User: The target is a discoidin domain-containing protein from Streptomyces, possibly just one domain of it: MDGPSSSADETPDFPARAANDGDPETRWSSPAEDDAWWQVELDRPVRLGKVALHWQDAHPSAYRVEVSADGRTWRTAAAVTDGRGGRETLRMDEPDVRHVRVQGEKRATRYGYSLWSVEAYAVRD

The starting minibinder is: DEKILNYADETMETRLRSTLKAVKKAKTSYQLEYEMDEFISIVKEYVPPKYESIKKELESYLKKSGFKEFKQILIKIIKKILKLAQ

Predicted structure:
């Protein structure tokens, strides 16, 4: 599988790849687990400046965006403790990012998390 | 900033079409309620004047309808709102 992965998908209809496959009618959905996550490997290392998330009604009230150079050691680039769903834009300035992970912490609803899309932007020099 | 992930711009219409497809495929009350709650949030965002009435109507039908009946009611109401997006 090229592209994103997840901790788990609620059903096979809502796989991780649906959050960045360029299809506005698809989404990723997780099981009802506070610590569910979604991640993607970028085509190249970048200086990461912004992540925008478009949440379905099923969203976290708390989560982190984590970054990694190697997919093994992770650091927090942004933390959200008052997530409201919808479109949430998180600014950061992280060097040497090859991997981005959206790490859930607390569900806002009785459902898991659903992402319509994930956007990422590199900092321009 | 340079865009580095492939993504889709969701609209009221694409979200409603996706939700309608998911309702049609729903096999459990949990799945159906999942999509109902998303639909209600779409109405709140894009058609605020209808939000309270649609929310109350759907919650009432959910309490008094069986799975198959509620599924058809939800499909009908989503299709009605979808026409507003087209």
């Amino acid at each position: 599988m090229d592209g994103p992965s997840s901790s788990a998908d609620e059903t096979p209809d809502f796989p991780a790849r649906a959050a960045n496959d360029g299809d506005p009618e698809t989404r990723w959905s997780s099981p009802a687990e506070d610590d569910a996550w979604w991640q993607v490997e970028l085509d190249r290392p970048v200086r990461l400046g912004k992540v925008a998330l478009h949440w379905q009604d099923a969203h976290p009230s708390a989560y982190r965006v984590e970054v990694s150079a190697d997919g093994r050691t992770w650091r927090t680039a942004a933390a959200v403790t008052d997530g409201r769903g919808g479109r949430e834009t998180l600014r950061m300035d992280e060097p040497d990012v090859r991997h981005v992970r959206v790490q859930g912490e607390k569900r806002a609803t009785r459902y898991g998390y659903s992402l319509w899309s994930v956007e990422a932007y590199a900092v321009r020099d | 900033d340079e865009k580095i992930l492939n993504y889709a711009d969701e609209t009221m219409e694409t979200r409603l079409r996706s939700t309608l497809k998911a309702v049609k495929k729903a096999k459990t009350s949990y799945q159906l309620e999942y999509e109902m709650d998303e639909f209600i949030s779409i109405v709140k965002e894009y058609v605020p004047p209808k939000y309270e009435s649609i929310k109350k109507e759907l919650e009432s039908y959910l309490k008094k309808s069986g799975f198959k009946e509620f599924k058809q009611i939800l499909i009908k109401i989503i299709k009605k709102i979808l026409k507003l997006a087209q």

Where do they meet?

Advisor: The binder's N-terminal strand pairs with the target's strand around A120 and A122. A loop and the first helix run past target P24, E25 and W116, and the second helix meets target R27, Q56 and Y111. All structures and binding outcomes here come from computation, not measurement.

User: Binder E35, in the second helix, forms a salt bridge with target R27. True or false: E35→M is predicted to favor binding.

Advisor: False; it is predicted to weaken it. Methionine only grazes R27. Binder S18 and E38 pick up contacts with that arginine, but these apparently cannot replace glutamate's fit.

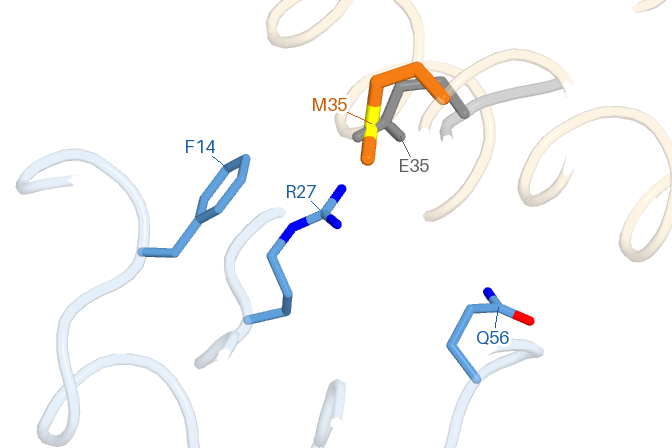
E35→M near target F14, R27 and Q56, with the old side chain gray, the new one orange and target residues blue. Only one of the repeated predictions is pictured each time, with dashes for its possible hydrogen bonds; the text follows the consensus of the predictions, so the two can differ.

User: Binder S18, in the first helix, hydrogen-bonds to the backbone of target E25 and rests against E25 and W116. Is predicted binding better after S18→Y, or not?

Advisor: Not. It's far worse. The candidate has no reliable placement on the target, so its contacts can't be read. A large ring probably cannot fit where serine sits.

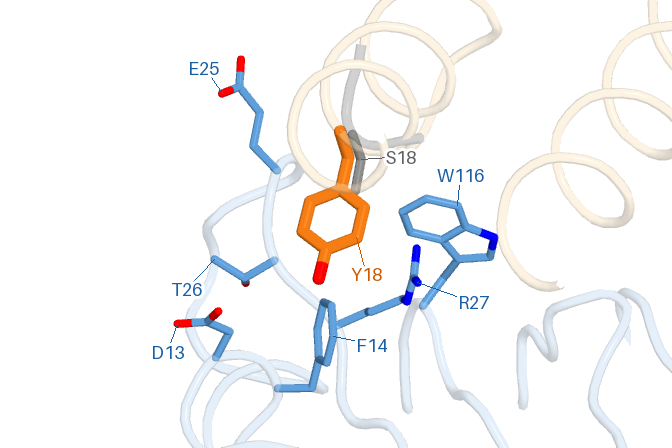
S18→Y among target E25, T26, R27 and W116.

User: Binder E10, in the loop, lies against target P24, H54 and W116 and hydrogen-bonds to H54 and S117. Is it correct that E10→M outperforms the baseline, the best design so far?

Advisor: Incorrect; predicted performance is on par, so the baseline stays. Methionine loses the hydrogen bonds but keeps the packing, suggesting that filling this space matters more than polarity.

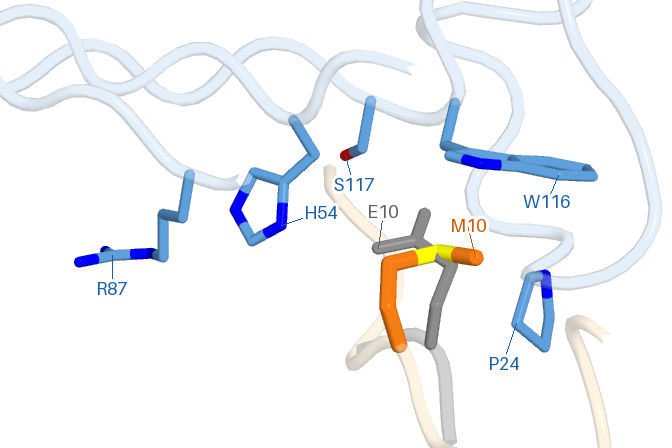
E10→M with target P24, H54, W116 and S117.

User: Binder K3, on the strand, leans on target Y121. What's the predicted effect of K3→F on binding?

Advisor: Negative. Phenylalanine touches both Y121 and target E119, so extra contact alone doesn't help. A positive side chain may suit that acidic neighbor better.

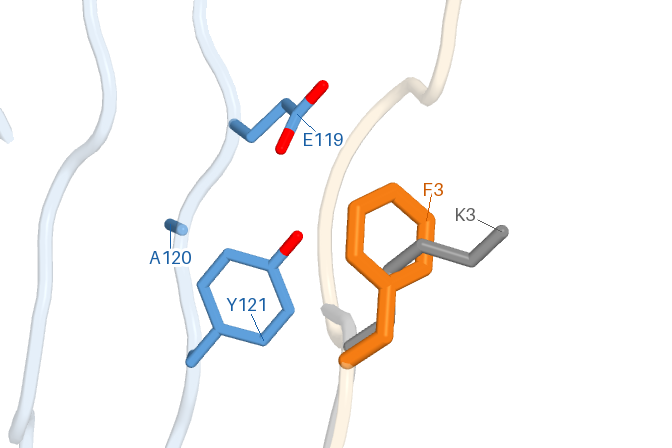
K3→F beside target E119, A120 and Y121.

User: Binder L5, also on the strand, nestles against target V40, L42, V118 and A120. True or false: L5→E should favor binding.

Advisor: False; predicted binding is far worse. Glutamate hydrogen-bonds to target N20 and pairs its backbone with A120, but leaves V40, L42 and V118. Binder I4 loses L42 as well. This greasy patch likely needs a nonpolar partner.

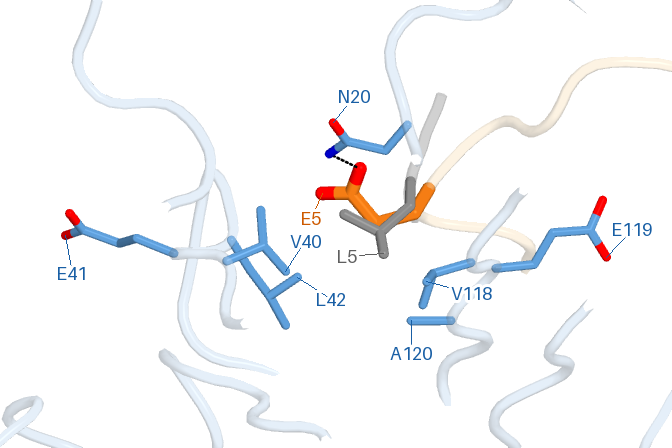
L5→E with target N20, V40, L42, V118 and A120.

User: Binder Y34, in the second helix, contacts target Q56, A58 and Y111 and hydrogen-bonds to S114. Does Y34→L improve predicted binding, or not?

Advisor: It doesn't; it's worse. Leucine packs against Y111 and makes a backbone hydrogen bond there, but loses Q56, A58 and S114. It probably lacks the flat shape needed to span this site.

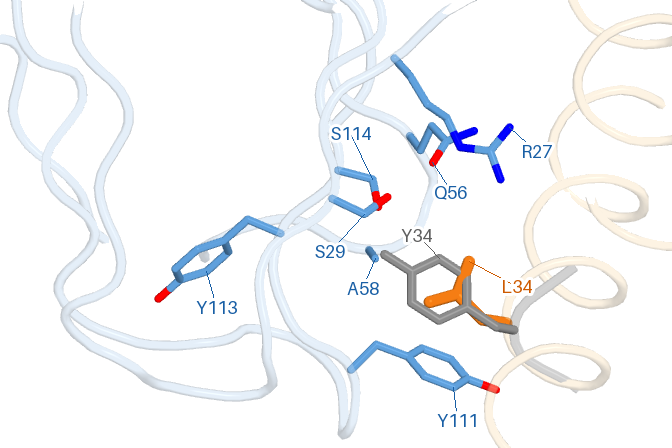
Y34→L with target Q56, A58, Y111 and S114.

User: Binder I4 sits against target L42, V46, A120, Y121 and A122, its backbone paired with A120. Is it correct that I4→W beats the baseline?

Advisor: Incorrect; it is predicted to underperform by a wide margin, and no trustworthy bound structure emerges. Tryptophan is probably too bulky for the space beside the paired strands.

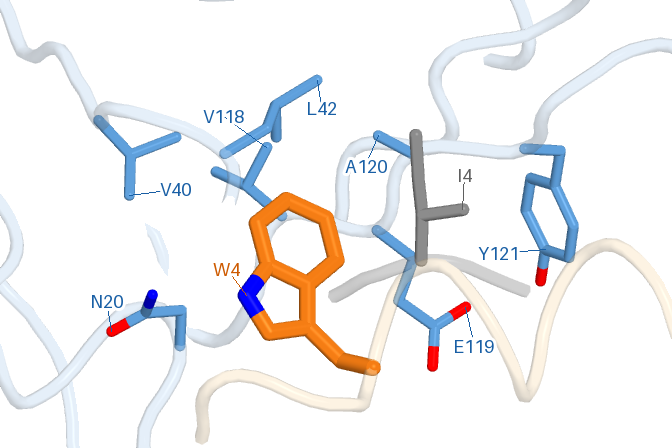
I4→W near target V40, L42, A120 and Y121.

User: Back to binder Y34, with its packing on target Q56, A58 and Y111 and its hydrogen bond to S114. What's the predicted effect of Y34→H?

Advisor: Positive, and this candidate becomes the baseline. Histidine keeps that packing, hydrogen-bonds to Q56 and makes a backbone hydrogen bond with Y111. The S114 bond appears dispensable. A compact polar ring seems to preserve what leucine loses while suiting the glutamine.

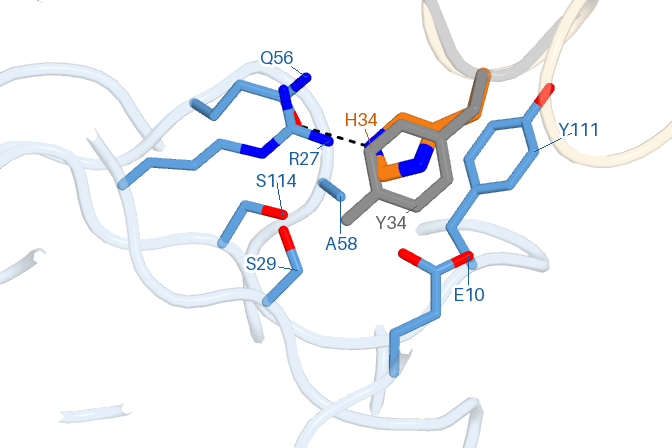
Y34→H among target Q56, A58, Y111 and S114.

User: Binder D1, at the N-terminus, rests on target Y121. True or false: relative to the new baseline, D1→G is expected to favor binding.

Advisor: True, so it joins H34 in the baseline. Glycine merely brushes target Y121, A122 and R124, while binder A8 gains a backbone hydrogen bond with target S117. Removing the side chain may let the strand and loop settle better.

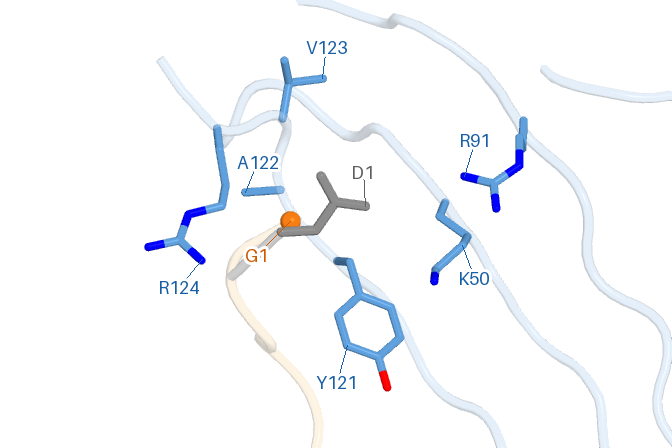
D1→G near target Y121, A122 and R124.

User: Binder I4 now contacts target L42, V46, A120 and Y121, still pairing with A120. Is predicted binding better after I4→Y, or not?

Advisor: Not. It's much worse. Tyrosine keeps the backbone pairing and touches V46 and A122, but loses packing on L42, A120 and Y121. Binder A8's bond to target S117 also goes. As with tryptophan, a large ring seems a poor fit here.

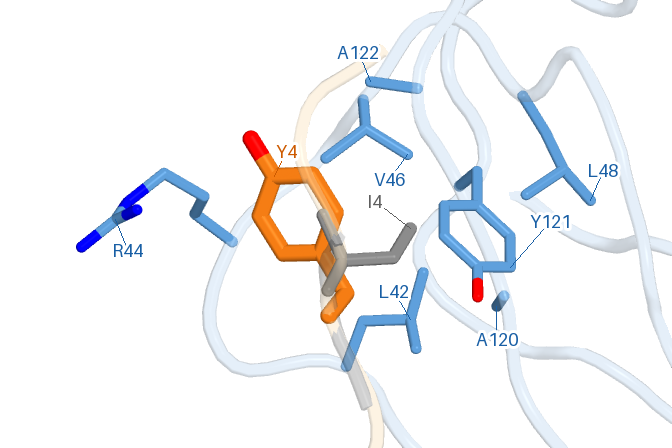
I4→Y with target L42, V46, A120, Y121 and A122.

User: Binder G1 only skims target Y121, A122 and R124. Is it correct that G1→I outperforms the baseline?

Advisor: Incorrect; it underperforms in the predictions. Isoleucine packs against Y121, and despite some gains elsewhere, binder A8 loses its bond to target S117. Both aspartate and isoleucine trail glycine, suggesting that a side chain here gets in the way.

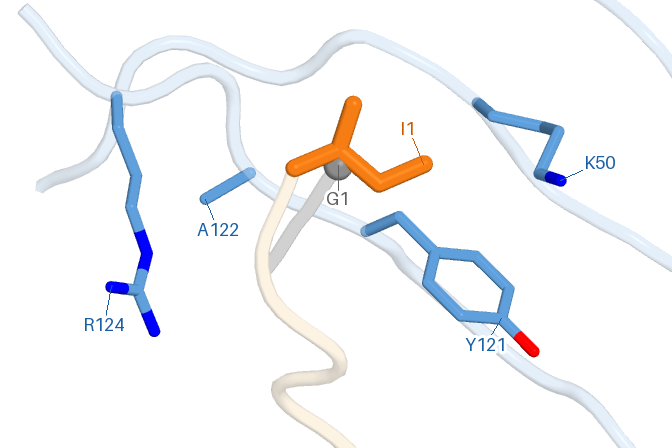
G1→I beside target Y121, A122 and R124.

User: Binder A8, in the loop, sits against target G22 and P24, with that backbone bond to S117. What's the predicted effect of A8→M?

Advisor: Negative, strongly so. Methionine still touches G22 and P24, but the S117 bond disappears and binder E38's contacts shift. The longer side chain may push the loop off a closely fitting surface.

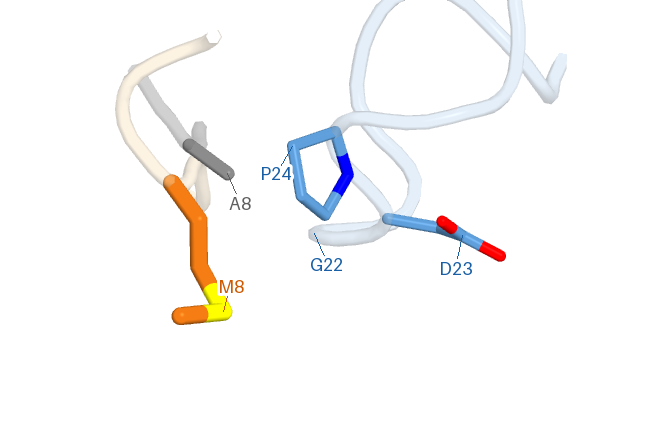
A8→M against target G22, D23 and P24.

User: Binder Y7, in the same loop, touches target E119. True or false: Y7→K is predicted to favor binding.

Advisor: True, and it enters the baseline alongside G1 and H34. Lysine reaches in among target N20, D21, G22, D23 and S117. It forms a salt bridge with D21 and hydrogen-bonds to the backbones of target A18, D23, T26 and W116. Such a pocket of backbone oxygens beside an acid likely suits its positive amine.

Binder K3 also gains a salt bridge with target E119. Binder A8 and E10 both lose their bonds to target S117, so those bonds are apparently expendable.

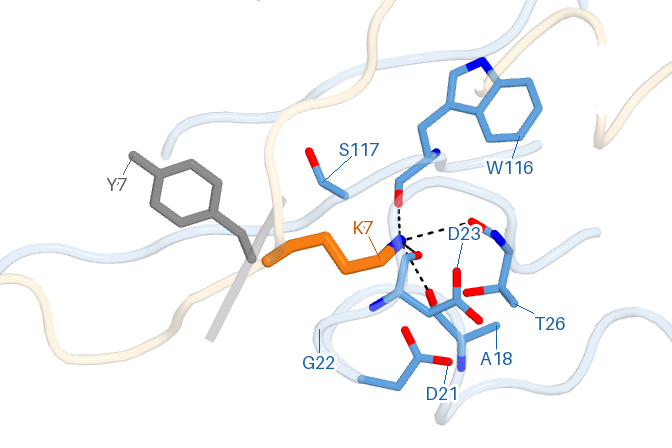
Y7→K with target A18, D21, G22, D23, T26, W116 and S117.

User: Binder E35 still has its salt bridge with target R27. Is predicted binding better after E35→D, or not?

Advisor: Not. It's far worse. Aspartate keeps the salt bridge, so the contacts don't explain the drop. Its shorter reach or weaker preference for helices might be responsible.

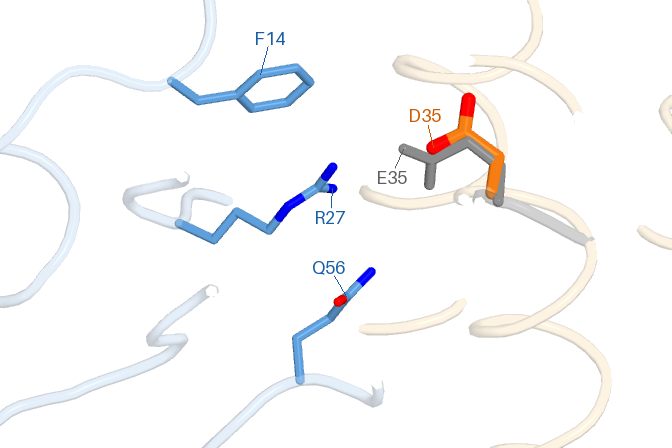
E35→D near target F14, R27 and Q56.

User: Binder T14, in the first helix, lies against target P24 and E25 and hydrogen-bonds to P24's backbone. Is it correct that T14→V outperforms the baseline?

Advisor: Incorrect; it is predicted to fall far short. Valine keeps the packing but cannot make that hydrogen bond, and binder K25 loses a salt bridge with target D13. Because valine and threonine have similar shapes, the missing hydroxyl is the likely cause.

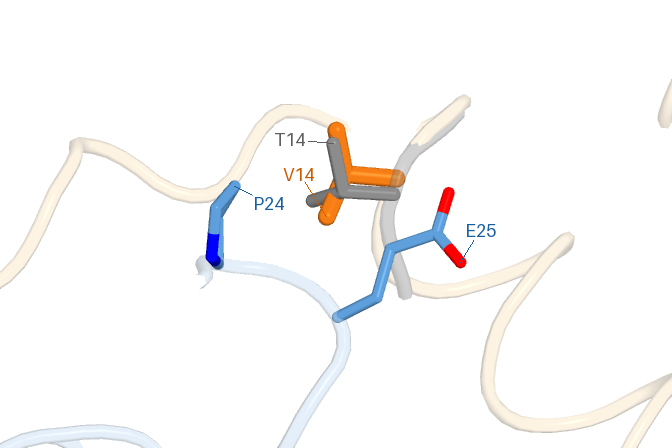
T14→V beside target P24 and E25.

User: Take binder E35 again, salt-bridged to target R27. What's the predicted effect of E35→Q?

Advisor: Negative. Glutamine hydrogen-bonds to R27, as binder S18 now does, but the salt bridge is gone. Binder E10 also loses a backbone bond with target R87. Together, methionine, aspartate and glutamine suggest that this position needs both glutamate's charge and its length.

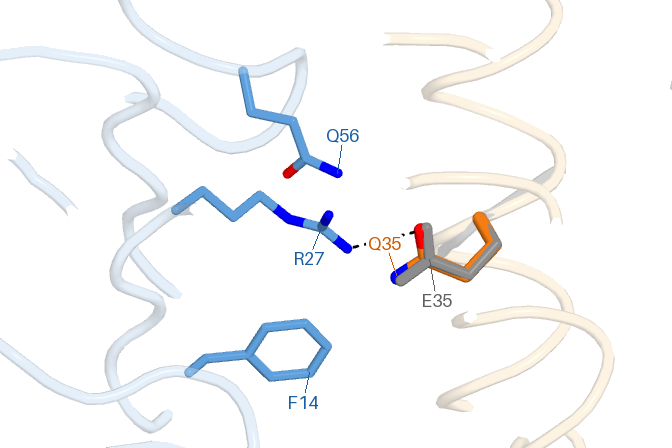
E35→Q with target F14, R27 and Q56.

User: Which design comes out best overall?

Advisor: The one carrying D1→G, Y7→K and Y34→H, which is predicted to bind far better than the starting design, with a confidently modelled interface: GEKILNKADETMETRLRSTLKAVKKAKTSYQLEHEMDEFISIVKEYVPPKYESIKKELESYLKKSGFKEFKQILIKIIKKILKLAQ

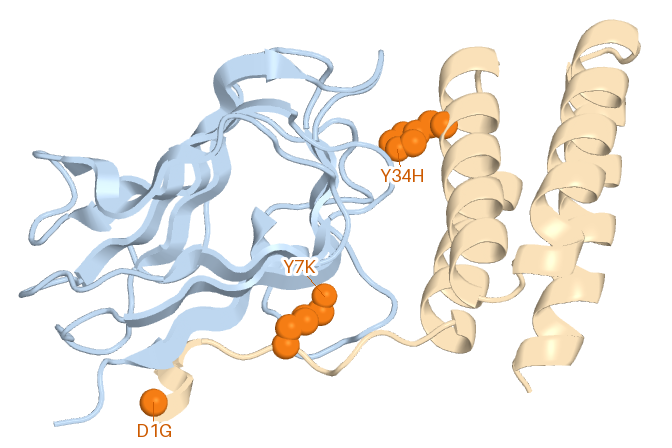
The whole final complex, with the target pale blue, the binder pale orange and the side chains that differ from the start as orange spheres.

User: So what does this target want from a binder?

Advisor: The predictions favor a strand paired with target A120 and A122, with binder I4 and L5 covering the neighboring nonpolar patch. Glycine does best of the residues tried at binder position 1, and lysine suits position 3, beside target E119.

In the binder's loop, they favor K7 in the oxygen-rich pocket by target D21, and a small residue at position 8 against target P24. Position 10 accepts either glutamate or methionine.

On the binder's helices, they favor T14's hydroxyl for the target P24 backbone, a small S18 by target E25, H34's polar ring between target Q56 and Y111, and E35 opposite target R27.

They disfavor large rings at binder positions 4 and 18, phenylalanine at 3, an acid at 5, extra bulk at 1 or 8, losing the hydroxyl at 14 or the ring at 34, and shortening or neutralizing the glutamate at 35.